The target was a serine protease inhibitor, or possibly one domain of it, from the fungus Tulasnella sp. JGI-2019a. The site addressed by the binder combined strands with neighbouring loops, and presented hydrophobic side chains among charged ones. The binder was a helical miniprotein of 89 residues. All structures and binding effects described here were inferred by computation, and none was observed experimentally.

Target sequence: MSIESGLYIVVNKANGHNIGRYPVEDRSLLPKRVMVLPQGVQAPMWIIEKKPDSNYTMKAGGAPASTQNSLLFVSLIDGIPPPAASWCITATPQHGENTYIIELDDKSAGWVVPDTNPDGGDLVQVQVKPLISTKSMPPQYPATELFTLIRIDRE

Starting design: SSDEEHLERLREIAKEFDELIKELREDAKEDGSIFRMLLVEAIAVRNTLVDYAEDNGELDDWKLVIDYFRKQLRKLREKRRRLREEAAQ

Here is the predicted structure of the unmutated complex.
Amino acid sequence: MSIESGLYIVVNKANGHNIGRYPVEDRSLLPKRVMVLPQGVQAPMWIIEKKPDSNYTMKAGGAPASTQNSLLFVSLIDGIPPPAASWCITATPQHGENTYIIELDDKSAGWVVPDTNPDGGDLVQVQVKPLISTKSMPPQYPATELFTLIRIDRE
Amino acid sequence: SSDEEHLERLREIAKEFDELIKELREDAKEDGSIFRMLLVEAIAVRNTLVDYAEDNGELDDWKLVIDYFRKQLRKLREKRRRLREEAAQ
């Protein structure tokens, strides 16, 4: 039910694209964008660690995921906003095996892939916005809010 | 020049990452799951450092960049020490 600490590939269910830092970034220590990666880009690894409170940290390239202005980043330096976020990762078996929503620990917002098709190869950044679901039991989420977490460090 | 000195410092830190990664590869053979995540994190940070050192573009603040990677190396070494103490119990 809850995911274990481990190494994961994160895939958006709506478009089947991997999620992560784009390989070409500026060389500053400012926060880096977390993107919907074009097809053919090698899947980046996420380090997902369960905390004692059962929320998670998620790191790409050694930097923890964070959010600012409703956008998903990773933060390199502790003193430069946005601060690392704590994530609540909830299984949604109604949407398939290994399928999850990823929310801030207060559940005020979660990972959303914009439902746009970037022409000409423009990169699309993952958003952090209040999630939309039906009021049914179990709730139904649009595929743009659903992520497949594929564990890659288990035999 | 100053840029050349800072690049050499980054390369020195990269060598220290390589030493840590060598140690973590050996640790992961004996207790793969405990050390495997730390090994991958060390490789990811080291690869970022190498990209910065090999990019001929100007960095805004070499001192902050050097300090960042030194701090990352210290954090990883300390986490390895704690994991090795747990494994030795």

In the starting model, binder helix 2 lay across the target's strands, with M37, V40 and E41 against a patch that included target L7, M45, I47 and K59. Farther along, binder Y52 and D55 met the target loop carrying R27 and S28. Helix 3 rested against target L29 and L76, and its lysines formed salt bridges with target D78 and E49. Each mutant was made from, and compared with, the best design at that point, termed the working design.

## Mutant 1: V40→A

Binder V40, in helix 2, packed against target L7 and M45. On this prediction, V40→A would make binding stronger, and the mutant became the working design. Alanine touched the same target residues, so the contacts alone did not explain the gain. It may have fitted a tight space more easily, and it generally suits a helix better than β-branched valine.

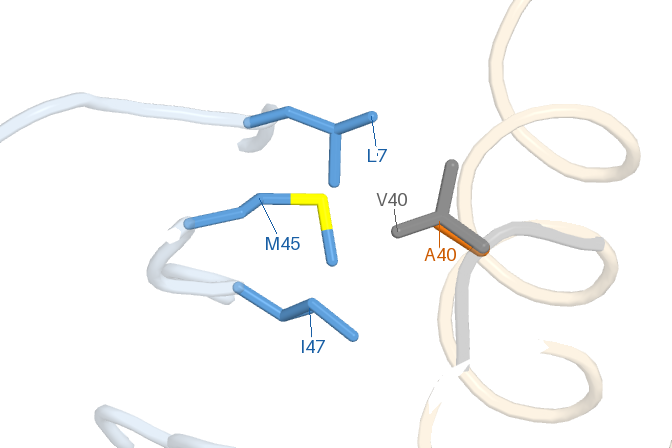
V40→A beside target L7, M45 and I47, with the old side chain in gray, the new one in orange and target residues in blue. Here and below, any dashes link polar atoms that lie close in one sampled model; the description keeps to bonds found in a majority of the models.

## Mutant 2: D61→Y

Binder D61, in the loop between helices 2 and 3, had no persistent contact with the target. Predicted affinity after D61→Y was severely compromised, and the substitution was dropped. Tyrosine found no lasting partner either, but the binder shifted and its M37 lost contact with target E49. The effect was presumably indirect, perhaps through a change in the loop that positioned the helices.

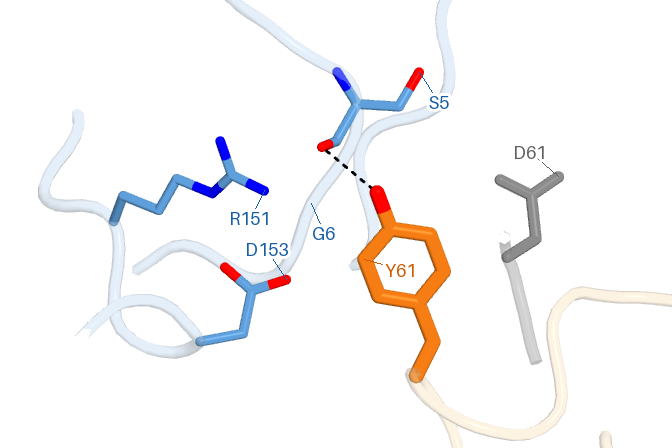
D61→Y, with the two binders superposed and target S5, G6, R151 and D153 drawn.

## Mutant 3: E41→D

Binder E41, in helix 2, lay against target I47 and formed a salt bridge with target K59. The modelled interface after E41→D was plausibly less stable, so glutamate stayed. Aspartate kept both interactions. Being one methylene shorter, it may have reached the lysine with poorer geometry, and it is also less favourable in a helix.

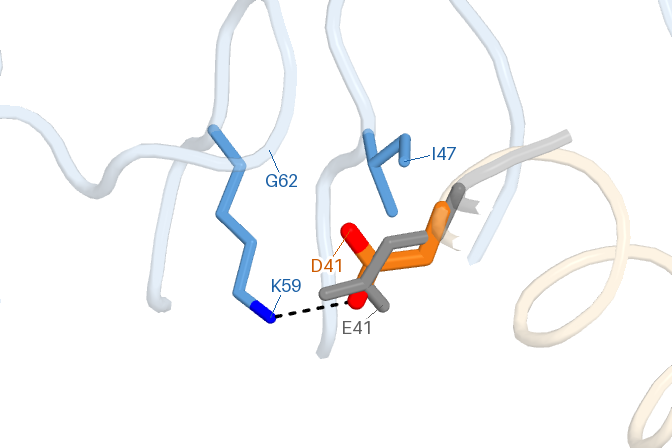
E41→D near target I47, K59 and G62.

## Mutant 4: I43→Q

Binder I43 belonged to helix 2 but did not consistently touch the target. I43→Q was predicted to leave binding about the same and was not adopted. Glutamine also stayed clear of the target, which probably explained why a polar side chain could replace a hydrophobic one here.

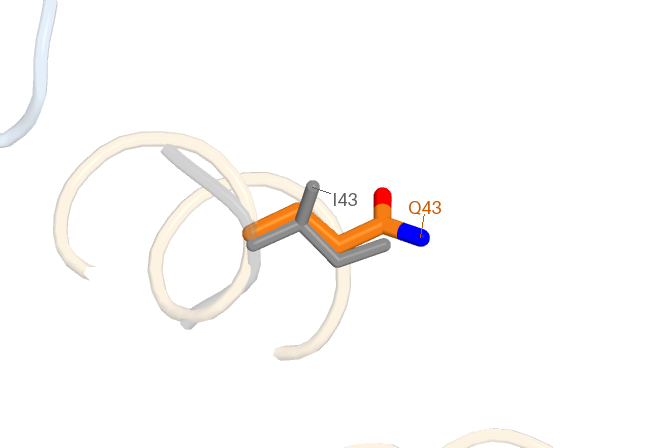
I43→Q, with no target residue near enough to be drawn.

## Mutant 5: D51→K

Binder D51, in helix 2, made a hydrogen bond involving backbone with target R27. Computed affinity for D51→K was essentially unaltered, and the working design stood. Lysine bonded instead to the backbone of target P23, while binder Y52 and D55 gained backbone hydrogen bonds with R27. This rearrangement may have offset the cost of reversing a charge beside an arginine.

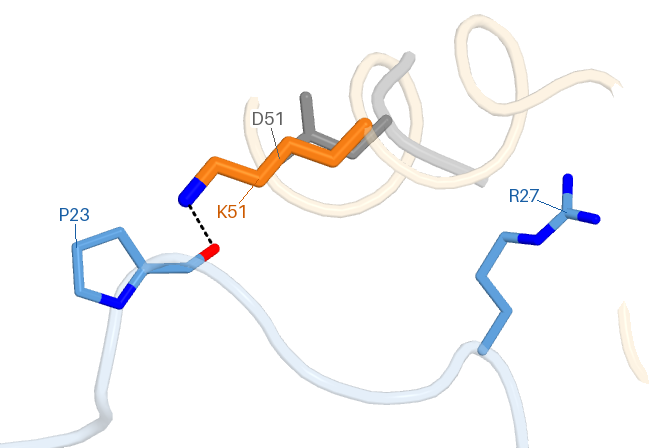
D51→K near target P23 and R27.

## Mutant 6: T48→N/Y52→Q/Y68→L

In helix 2, binder T48 grazed target G61, while Y52 packed against target R27 and S28 and hydrogen-bonded to the S28 backbone. Binder Y68, in helix 3, rested on target L29 and L76. The predicted interface after T48→N/Y52→Q/Y68→L was much less stable, and the set was rejected. The binder could no longer be placed reliably. Removing both aromatic rings was a likely cause, although this mutant could not separate the three substitutions.

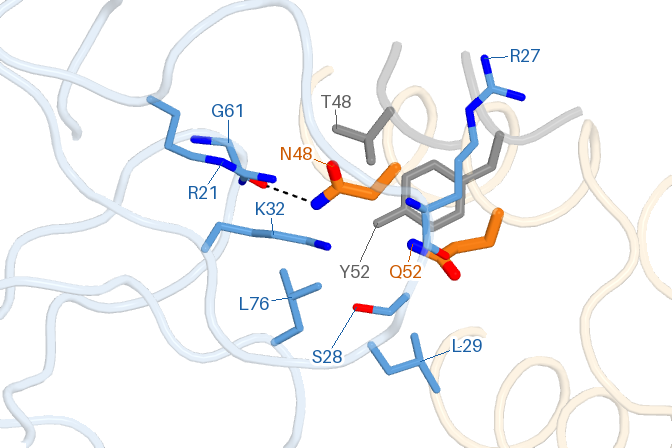
Y52→Q and T48→N amid target R21, R27, S28, L29, K32, G61 and L76.

## Mutant 7: Y52→W

Here binder Y52, the partner of target R27 and S28, was replaced alone. On this prediction, Y52→W would make little difference to binding, and tyrosine was retained. Tryptophan extended the packing to target L29 and K32 and made a backbone hydrogen bond with R27. However, the bond to S28 disappeared, as did that between binder D51 and R27, so gains and losses may have cancelled.

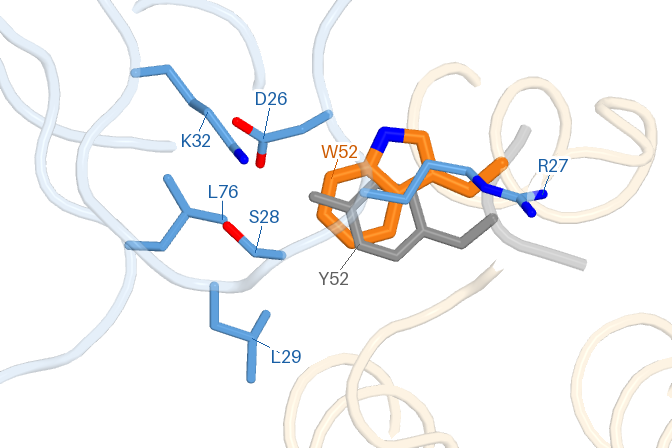
Y52→W beside target D26, R27, S28, L29, K32 and L76.

## Mutant 8: S33→T

Binder S33, near the start of helix 2, had no stable partner on the target. Predicted affinity for S33→T was improved, and the substitution joined A40 in the working design. Threonine formed a hydrogen bond with target R151. Elsewhere, binder M37 gained packing on target I47, and binder D51 formed a salt bridge with target R27. The added methyl group may have oriented the hydroxyl and helped the whole helix settle.

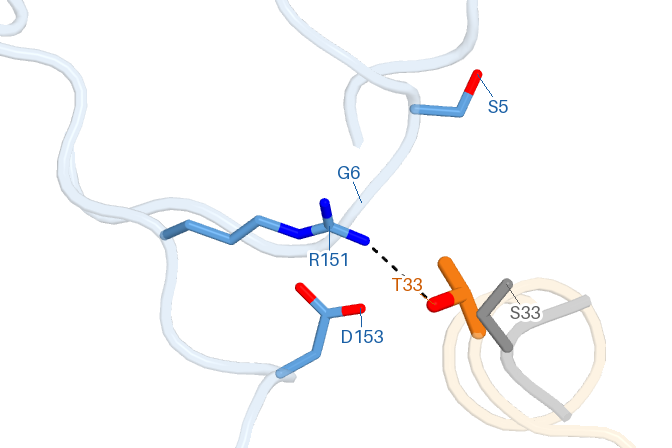
S33→T near target S5, G6, R151 and D153.

## Mutant 9: E41→D with T33 present

In the new working design, binder E41 packed against target I47 and K59 and remained ion-paired with the latter. With E41→D, the computed interface was again plausibly less stable, and the mutant was discarded. Aspartate preserved the salt bridge and the I47 contact but no longer packed against K59. This suggested that side-chain length mattered in addition to charge.

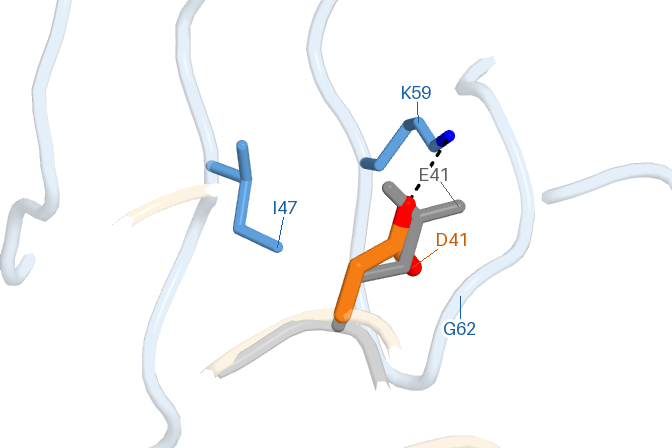
E41→D in the T33 background, with target I47, K59 and G62.

## Mutant 10: D61→Y with T33 present

Binder D61 still made no regular contact with the target from its loop. D61→Y was predicted to make binding far weaker and was again rejected. This time no dependable bound arrangement emerged. Direct contacts could not account for either result, but aspartate often stabilises turns and helix ends, a role that tyrosine might have filled poorly.

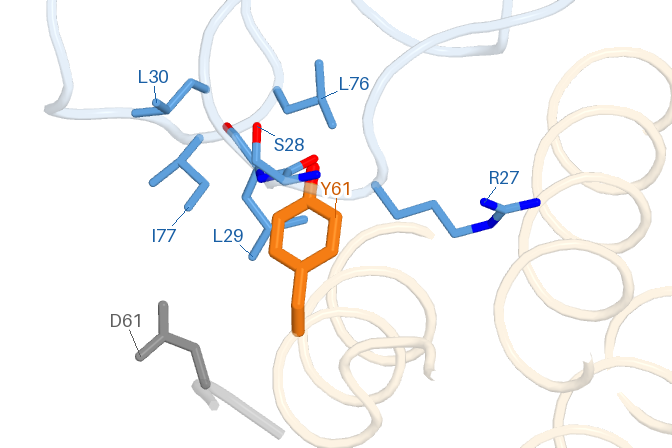
D61→Y laid onto the working design's pose, with target R27, S28, L29, L30, L76 and I77.

## Mutant 11: Y68→M

Binder Y68 packed from helix 3 against target L29 and L76. Modelled affinity for Y68→M was heavily compromised, so tyrosine remained. Methionine kept L29 but exchanged L76 for target I77. Hydrophobicity alone was apparently insufficient, perhaps because a flexible chain could not reproduce the shape and polar tip of tyrosine.

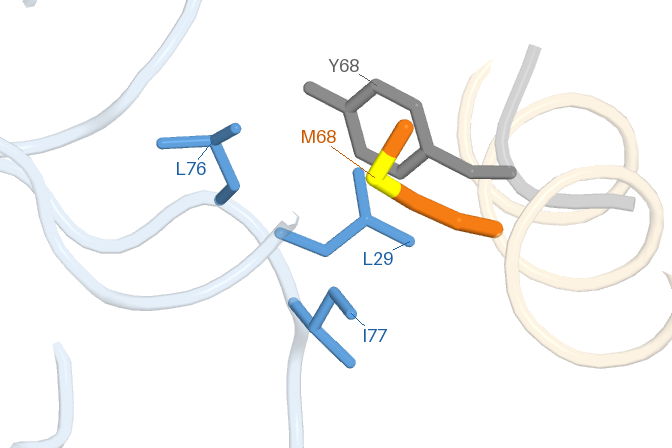
Y68→M beside target L29, L76 and I77.

## Mutant 12: Y68→F

This substitution removed only the hydroxyl from binder Y68, leaving the ring that had contacted target L29 and L76. The interface after Y68→F was predicted to be far less stable, and the working design was unchanged. The mutant had no well-defined position on the target. Together with the methionine result, this pointed to a need for the complete tyrosine side chain, although no hydrogen bond to the target explained the hydroxyl's importance.

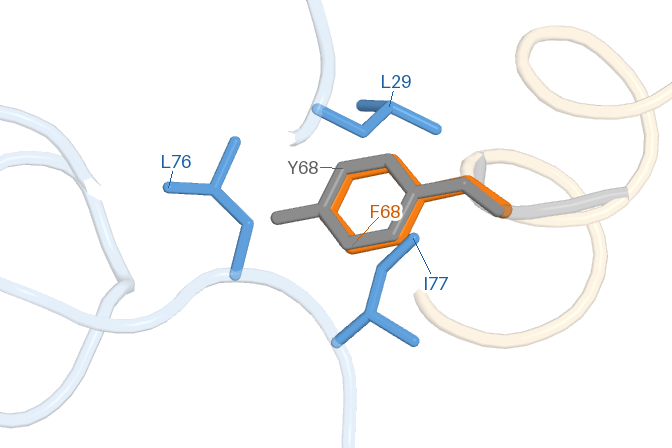
Y68→F with target L29, L76 and I77.

## Mutant 13: R36→N

Binder R36, in helix 2, donated a hydrogen bond to the backbone of target D153. On this prediction, R36→N would weaken binding greatly, and it was not carried forward. The docking of the binder became uncertain. Asparagine was probably too short to reach the same backbone, and it also removed a positive charge near the target's C-terminal acidic residues.

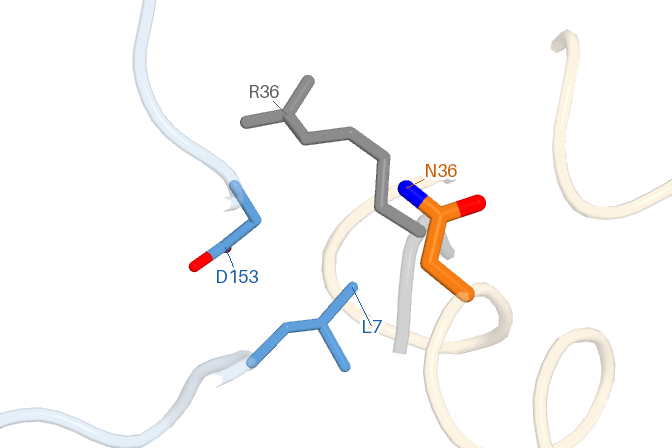
R36→N laid onto the working design's pose, near target L7 and D153.

## Mutant 14: K22→A/D31→G/Q72→K

Binder K22 and D31, in helix 1, made no sustained contact with the target, while Q72 in helix 3 brushed target G62 and L76. Expected affinity for K22→A/D31→G/Q72→K was improved, and all three entered the working design. A22 and G31 remained out of contact. K72 hydrogen-bonded to the backbone of target G62, although it also approached the like charge of target K59. The new bond may have outweighed that repulsion, but the helix 1 substitutions could also have acted through the fold, so none could be credited individually.

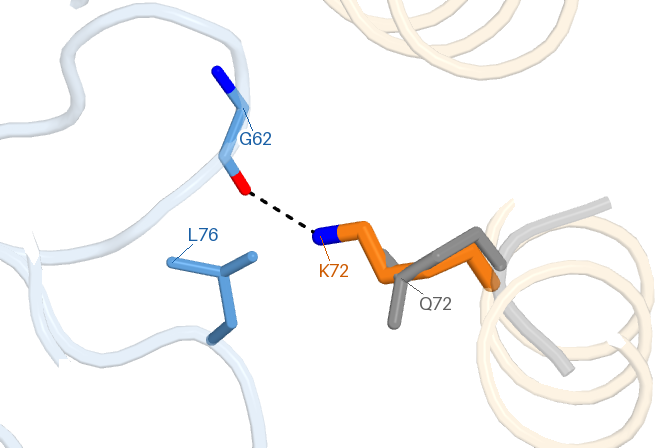
Q72→K near target G62 and L76.

## Mutant 15: M37→L

Binder M37, in helix 2, covered target S5, G6, L7, I47 and E49. The modelled interface after M37→L was plausibly as stable as before, and methionine was kept. Leucine contacted the same residues, suggesting that this patch needed nonpolar bulk of about this size more than methionine specifically.

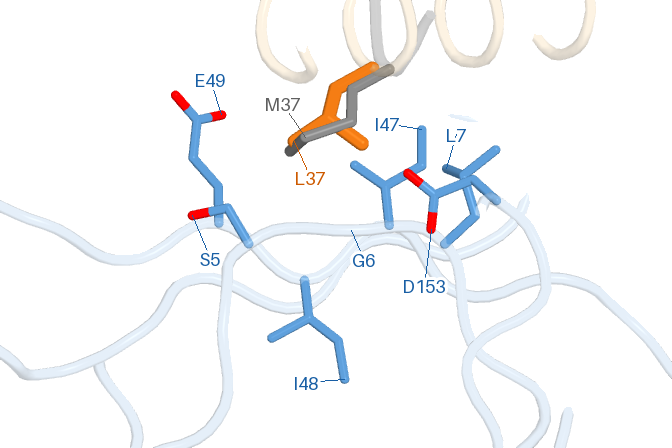
M37→L against target S5, G6, L7, I47, I48, E49 and D153.

## Mutant 16: E41→T

Binder E41 now packed against target I47, K59 and G62, with its salt bridge to K59 intact. E41→T was predicted to make binding much weaker and was set aside. No convincing placement of the binder was obtained. Threonine lacked both the reach and the charge of glutamate, which could explain why its penalty was more severe than that of aspartate.

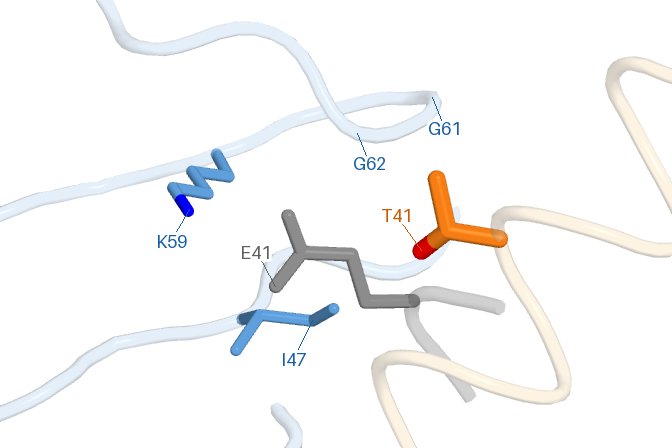
E41→T laid onto the working design's pose, with target I47, K59, G61 and G62.

## Mutant 17: V45→A

Binder V45, in helix 2, made only glancing contact with target G61 and G62. Computed affinity for V45→A was effectively unaltered, and valine was retained. Alanine no longer touched the target consistently, implying that the original contact had contributed little.

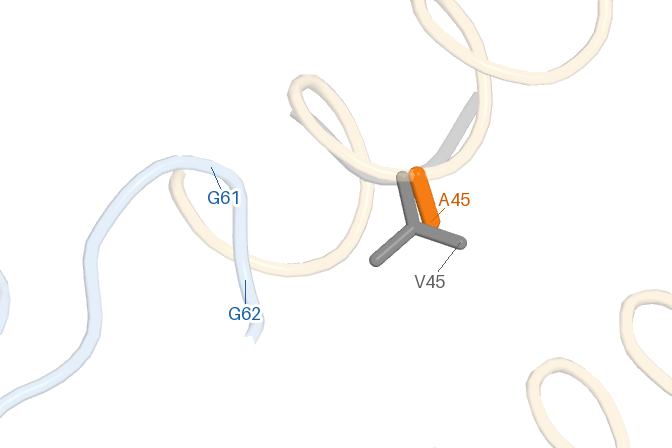
V45→A near target G61 and G62.

## The final design and the target's preferences

The best design overall was mutant 14, which carried K22→A/D31→G/S33→T/V40→A/Q72→K relative to the start. It was predicted to bind far better than the starting design, and its interface was modelled with confidence.

Final design: SSDEEHLERLREIAKEFDELIAELREDAKEGGTIFRMLLAEAIAVRNTLVDYAEDNGELDDWKLVIDYFRKKLRKLREKRRRLREEAAQ

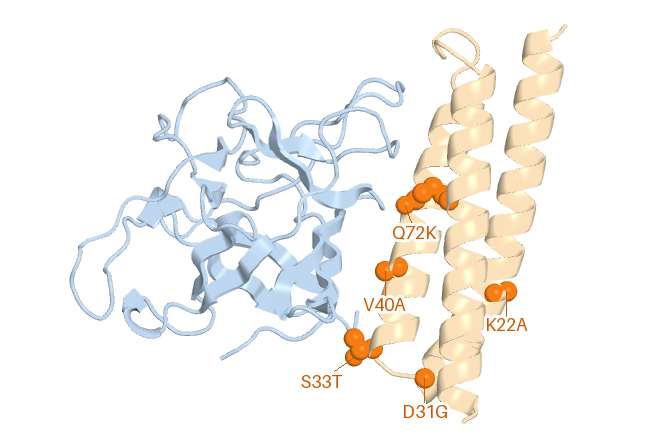
The final complex, with the target in pale blue, the binder in pale orange and side chains differing from the start as orange spheres.

Along binder helix 2, the predictions favoured threonine at 33 for target R151, arginine at 36 for the target D153 backbone, and methionine or leucine at 37 for the patch around target L7 and I47. Position 40 did better with alanine than valine, and position 41 with a full-length glutamate paired to target K59. Either tyrosine or tryptophan served at 52 against the target's R27 loop, whereas binder positions 43, 45 and 51 tolerated the replacements tried.

On helix 3, the predictions favoured tyrosine at 68 against target L29 and L76. Lysine at 72 was supported only as part of a combination. The salt bridges from binder D55 to target R27, K71 and K75 to target D78, and K79 to target E49 were present in both starting and final models but were never tested. The changes to avoid in the binder were shortening or neutralising R36 or E41, replacing Y68 even with phenylalanine, and putting tyrosine in place of D61, a loop residue that appeared to matter without steadily touching the target.